Substitutions in a minibinder against a Bacillales cupin domain protein

A loop valine stood out on the target, a cupin domain protein from Bacillales, because its backbone hydrogen-bonded to two residues of the 67-residue starting binder. All structures and binding effects here were computed, not measured.

Target sequence: MSGIRRISKQKIDSVLQKNERQYLVGNLKTPQVLQHIHDENVEVGLSYYKQFTADKPHIHREVTEYQMILEGYSEILNLITNKVTKLNAGDFYIVEKETPYAQKSAANTKILFFKHPSVNDKKVIEASNELKEWLKTKI

Starting binder: QRIRIAKSRGDRDYVSPRELFEIFRRSGALRTPRGARLFLTEVYPQKNASPEERAEVLRLYREYERQ

This is the structural model for those sequences.
Amino acid sequence: MSGIRRISKQKIDSVLQKNERQYLVGNLKTPQVLQHIHDENVEVGLSYYKQFTADKPHIHREVTEYQMILEGYSEILNLITNKVTKLNAGDFYIVEKETPYAQKSAANTKILFFKHPSVNDKKVIEASNELKEWLKTKI
Amino acid sequence: QRIRIAKSRGDRDYVSPRELFEIFRRSGALRTPRGARLFLTEVYPQKNASPEERAEVLRLYREYERQ
Repeated sequence: MSGIRRISKQKIDSVLQKNERQYLVGNLKTPQVLQHIHDENVEVGLSYYKQFTADKPHIHREVTEYQMILEGYSEILNLITNKVTKLNAGDFYIVEKETPYAQKSAANTKILFFKHPSVNDKKVIEASNELKEWLKTKI
Repeated sequence: QRIRIAKSRGDRDYVSPRELFEIFRRSGALRTPRGARLFLTEVYPQKNASPEERAEVLRLYREYERQ
């Protein structure tokens, strides 16, 4: 009996070769390829993009998200201010609740993310033509 | 010119025009010419919203503008 649980790098890397996202901690209803650690308060996971990839623009009404760029490069656009933030490996950043944003990541980008609280409150924002052009532009 | 889009939980739940208006309003963005223009031209025209929903948001924006 132990209060310490580990998910090995080998298992994580193996899953991320086939799936661009794996939750490690959370209270997800959808089965994960790796069994995640159950928690009703936080979600923790990894995204790995082998190719240049954009996220659908979106907003969280209740969730605050913290991210760290582990590998690669990403850019995040605040849709309220229209300002782009450039994120290099090692950078840590927050997306506060009620912040509409768009994000795109260069090939071979790995991102560790934390979300609090653990709720499914994502709402997608349909991109305008100008936003679509920004999302298409490779970095 | 294809964009690769990440898949995510909740990818089909679109924000309503009214929710978007309220977020911009609460942030103070609609009180600046730049923020108002961005909302009206880049964000507000959601294809998943009905003409009635769009008209409602425009009416709400006009009411807010007068306050």

That valine, target Val124, paired with binder Asp13 and Val15, in the long N-terminal loop preceding the binder's helices. Every substitution below was made in the binder.

1. Glutamate in place of Arg9, methionine in place of Asp13 and proline in place of Glu19 sent predicted binding sharply downward. Arg9 had formed a salt bridge with target Glu43, and Glu19 with target Arg61 and Lys123. No reliable pose emerged. Charge reversal and a proline in the first helix were both plausible culprits.

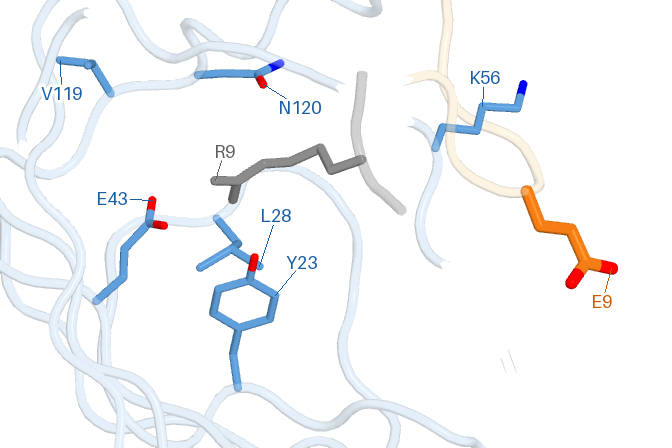
Glutamate in place of Arg9, overlaid on the earlier pose, with the old side chain gray, the new one orange and target residues, including Glu43 and Asn120, blue. Dashes in these pictures mark polar contacts in a single prediction; the text counts only contacts that most of the models share.

2. With leucine in place of Ile3, the binder was predicted to hold on far more loosely than the running best. Ile3 had rested against target helix residues Leu135 and Lys136, and the variant could not be placed with confidence. Since leucine is similarly hydrophobic, side-chain shape may have mattered.

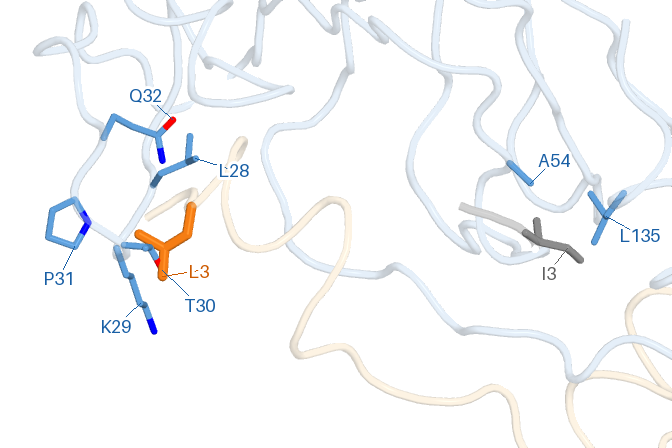
Leucine in place of Ile3, overlaid on the earlier pose near target Pro31 and Leu135.

3. The variant with leucine in place of Glu42 performed better than the running best in the predictions and was carried forward. This second-helix position gave up a hydrogen bond to target Ser128 and met target Leu79 instead. The gain probably reflected that hydrophobic contact, relief of repulsion from target Glu130, or both.

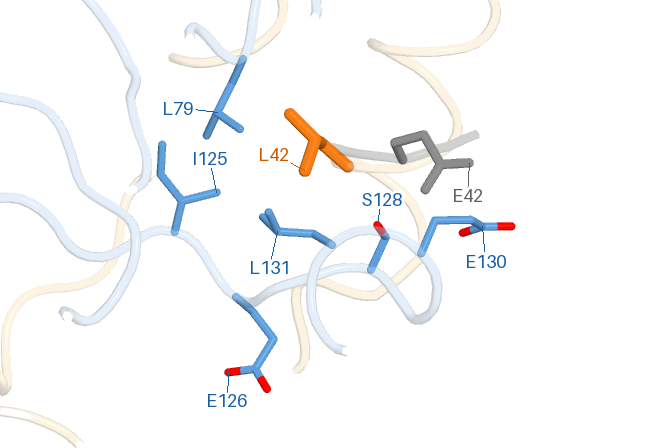
Leucine in place of Glu42, with target Leu79, Ser128 and Glu130.

4. With methionine in place of Tyr14 and lysine in place of Arg26, computed binding was reduced. Methionine still touched target Val124. Lysine kept the first helix's salt bridge to target Glu98 but approached the like-charged target Arg61, a possible penalty. The binder shifted, and its Ser8 lost a hydrogen bond to target Lys122.

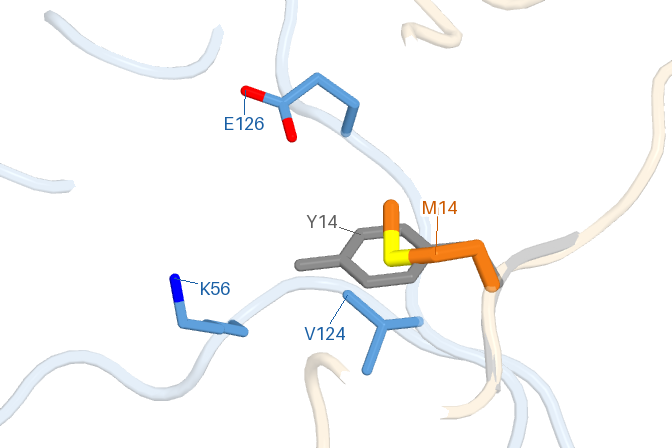
Methionine in place of Tyr14, with target Lys56, Val124 and Glu126.

5. Once given valine in place of Ile5 and glycine in place of Pro45, the design became a far weaker predicted binder. The original residues had contacted target Lys56 and Ser128, respectively. Trimming the loop contact or loosening the second helix could have hurt, but there was no dependable pose to inspect.

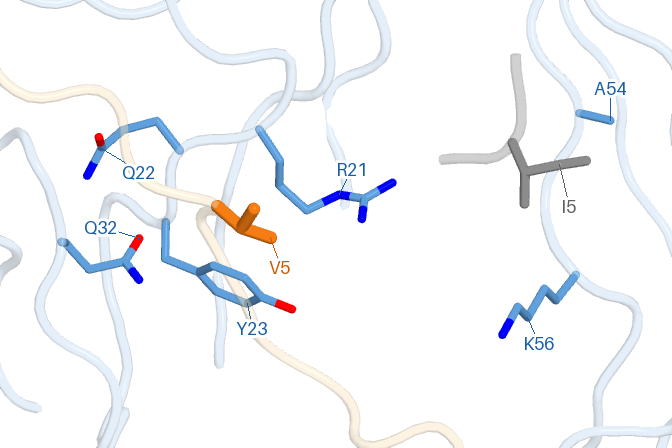
Valine in place of Ile5, overlaid on the earlier pose near target Ala54 and Lys56.

6. Phenylalanine in place of Leu20 moved predicted binding steeply downward. Leucine, in the first helix, had only grazed target Ile125, whereas the ring lay against it, and other contacts appeared too. The contacts did not explain this result.

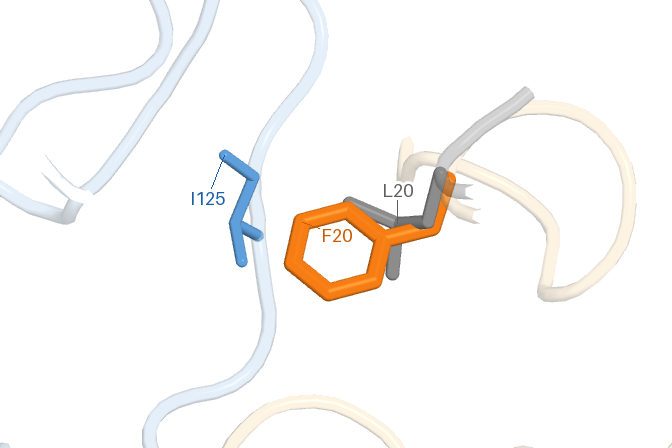
Phenylalanine in place of Leu20, with target Ile125.

7. With tryptophan in place of Ala29, the modelled binder gripped far more loosely than the running best. This loop alanine had scarcely reached target Ile80, while tryptophan pressed on both Ile80 and Thr81. Its bulk may have displaced the binder, whose Arg4 and Ser8 lost contact with target Gln51 and Lys122, respectively.

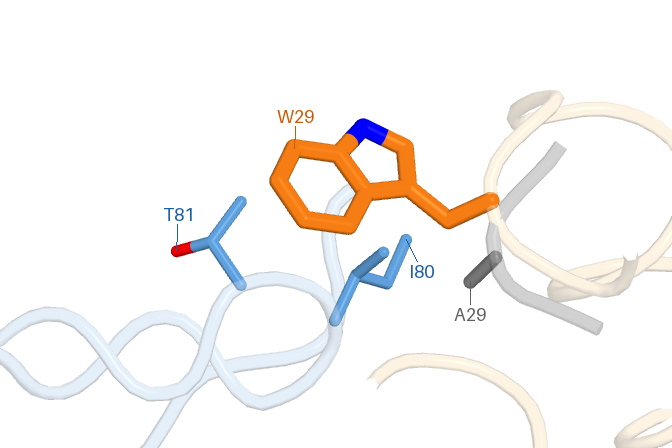
Tryptophan in place of Ala29, with target Ile80 and Thr81.

8. The variant with isoleucine in place of Arg9 was predicted to perform worse than the running best. The salt bridge to target Glu43 and the contact with target Asn120 vanished, isoleucine found no lasting partner, and the binder moved. This lone substitution suggested that arginine's reach and charge were useful, despite nearby target Lys115.

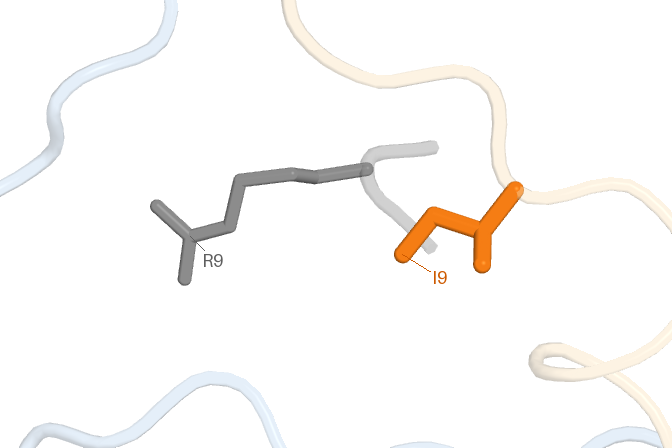
Isoleucine in place of Arg9, with the old binder overlaid on the new pose.

9. With arginine in place of Leu38 and alanine in place of Pro45, predicted binding was enhanced, and both were kept. Leucine had simply leaned on target Asn82. Arginine hydrogen-bonded to it and to the backbone of target Leu79, so a long hydrogen-bond donor seemed to suit this polar spot. Alanine retained the contact with target Ser128 and may have steadied the second helix. Neither could be credited alone.

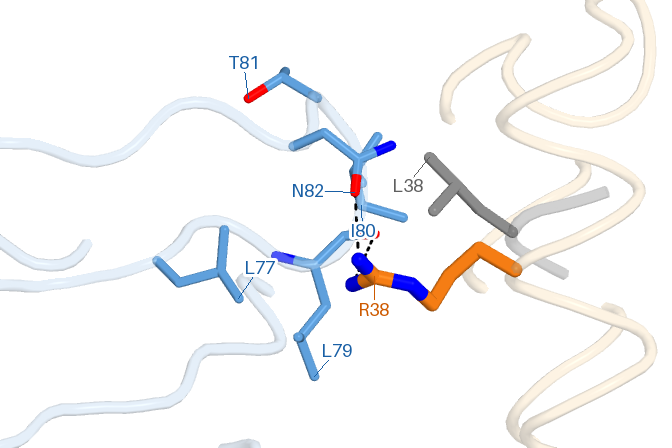
Arginine in place of Leu38, with target Leu79 and Asn82.

10. Once it carried lysine in place of Ile3, valine in place of Arg9 and aspartate in place of Arg38, the design became a weaker binder in the calculations. The pose changed, and positions 3 and 9 lost their partners, including target Leu135 and Glu43. Aspartate, short and unable to donate arginine's hydrogen bonds, merely brushed target Asn82.

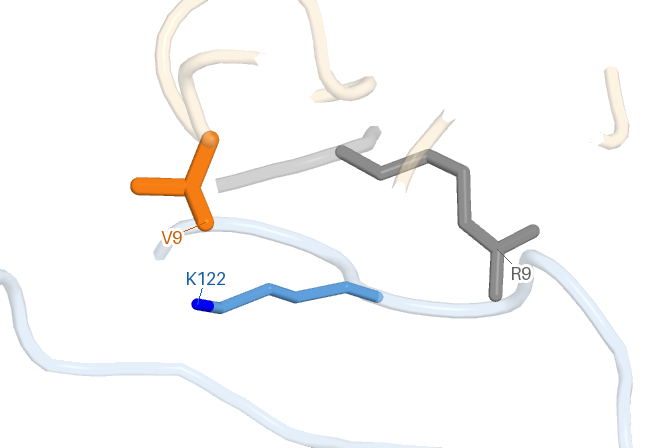
Valine in place of Arg9 near target Lys122, with the old binder overlaid on the new pose.

11. Alanine in place of Ile5, glycine in place of Ala6 and lysine in place of Ser8 left predicted binding about level, and none was kept. The binder shifted, and these positions gave up contacts with target Lys56, Tyr49, Ala54 and Lys122. Lys8 may have compensated through a salt bridge to target Glu43 and a backbone hydrogen bond to target Thr30.

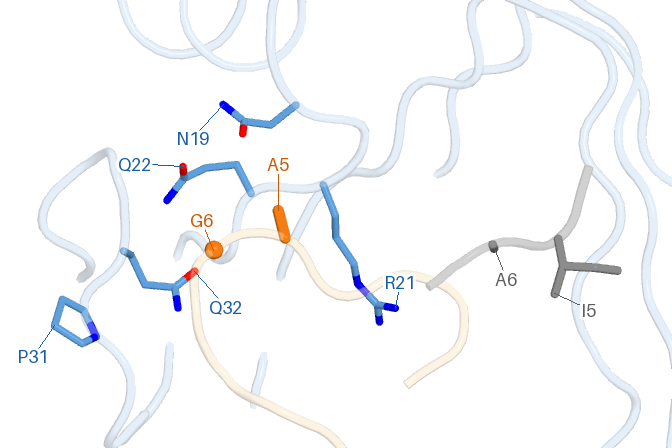
Alanine in place of Ile5 and glycine in place of Ala6 near target Arg21 and Gln32, with the old binder overlaid on the new pose.

12. With glutamate in place of Gln1, tryptophan in place of Tyr14 and aspartate in place of Arg26, the binder was predicted to hold on more tightly than the running best, and all three were retained. Tryptophan lay against target Val124 and Glu126, as tyrosine had. Neither new acid made a stable contact, and the bridge to target Glu98 disappeared. However, binder Asp11 and Glu22 gained salt bridges to target Lys56 and Arg61, respectively, so the benefit may have been indirect.

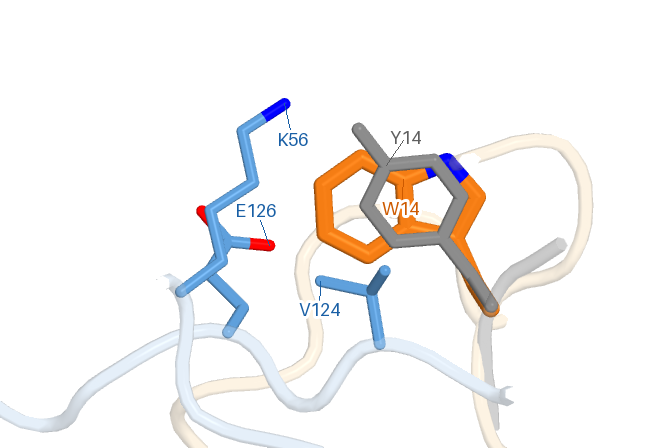
Tryptophan in place of Tyr14, with target Lys56, Val124 and Glu126.

13. The variant with leucine in place of Ile3, glycine in place of Ala6 and tyrosine in place of Trp14 fared worse than the running best in the predictions. Tyrosine kept tryptophan's partners, but positions 3 and 6 came away from the target. Binder Arg4 also lost its bonds to target Glu20, Thr53 and Ala54, pointing to a loosened N-terminal loop as the likely cause.

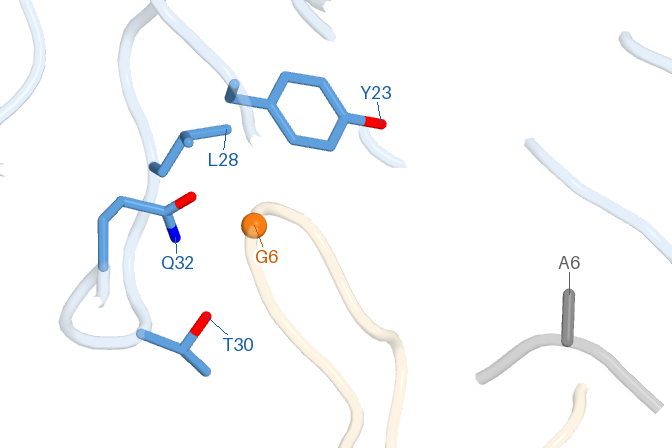
Glycine in place of Ala6 near target Tyr23 and Leu28, with the old binder overlaid on the new pose.

14. With tryptophan in place of Glu19, valine in place of Leu42 and leucine in place of Lys47, computed binding was greatly reduced. Glu19 had bridged target Arg61 and Lys123, Lys47 had engaged target Glu126, and Leu42 had by then made only glancing contacts. Losing the salt bridges was a reasonable suspect, though no trustworthy pose emerged.

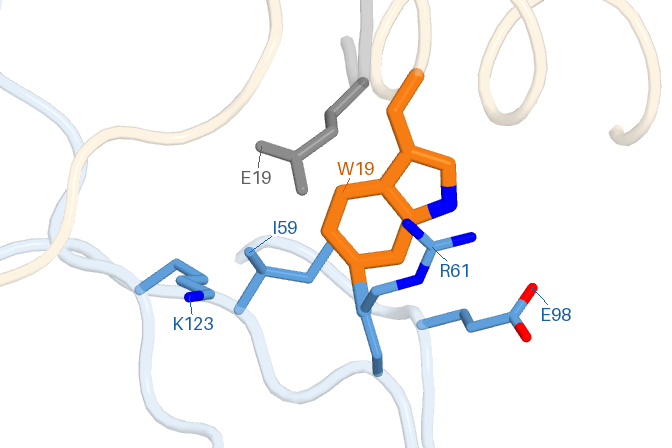
Tryptophan in place of Glu19, with target Arg61 and Lys123.

15. Once given isoleucine in place of Val15 and alanine in place of Asn48, the design became a weaker predicted binder. Isoleucine preserved the backbone pairing with target Val124 and added contact with target Lys123, while position 48 lost a faint touch on target Glu126. The binder shifted and its Ile3 left the target helix, which perhaps outweighed any local gain.

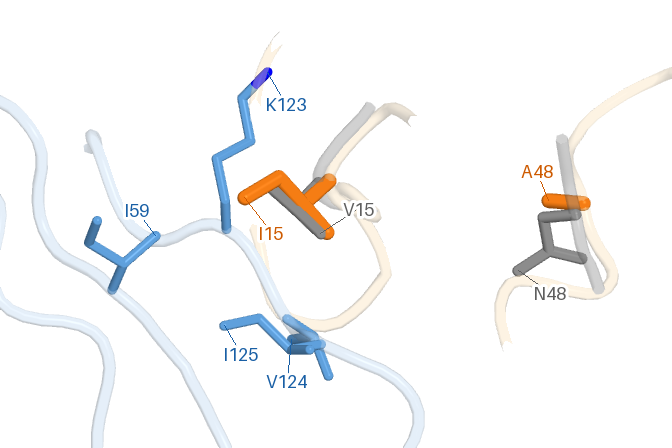
Isoleucine in place of Val15 and alanine in place of Asn48, with target Lys123, Val124 and Ile125.

16. Histidine in place of both Glu22 and Arg38 drove predicted binding far down. Position 22 lost its salt bridge to target Arg61. Position 38 still touched target Asn82 but lost its hydrogen bond to the target backbone, by then at Ile80. Histidine, mostly neutral, probably supplied neither glutamate's charge nor arginine's reach.

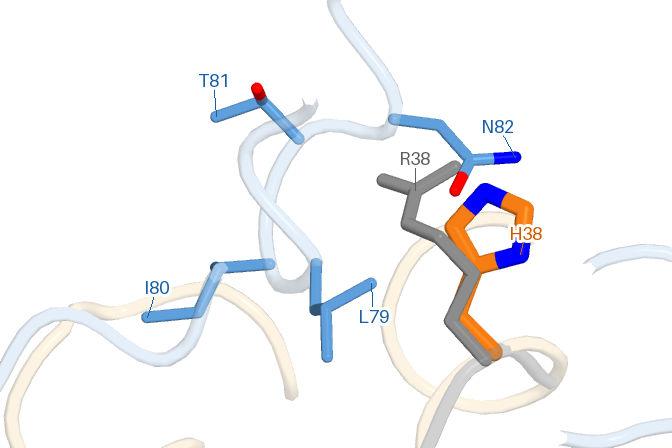
Histidine in place of Arg38, with target Ile80, Thr81 and Asn82.

The overall best was variant 12, predicted to bind far better than the start. It carried the new residues Glu1, Trp14, Asp26, Arg38, Leu42 and Ala45.

Final binder: ERIRIAKSRGDRDWVSPRELFEIFRDSGALRTPRGARRFLTLVYAQKNASPEERAEVLRLYREYERQ

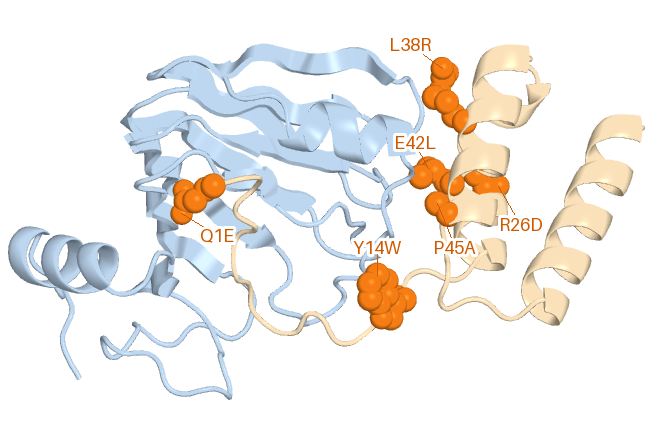
The final complex, with the target pale blue, the binder pale orange and side chains differing from the start as orange spheres.

The predictions favored a binder loop paired backbone to backbone with target Ala54 and Val124, with isoleucine at binder position 3, arginines at 4 and 9, and an aromatic residue at 14. Acids at binder positions 11, 19 and 22 complemented target Lys56, Arg61, Lys122 and Lys123. In the binder's helices, the favored pattern was hydrophobic Ile23 and Phe24 against target Ile59 and Ile80, a long hydrogen-bond donor at 38, and leucine over glutamate at 42. The predictions argued against added bulk at binder positions 20 and 29, and against variants that stripped the charges from 9, 19 or 22. Extra local contact was a poor guide when the N-terminal loop lost its own.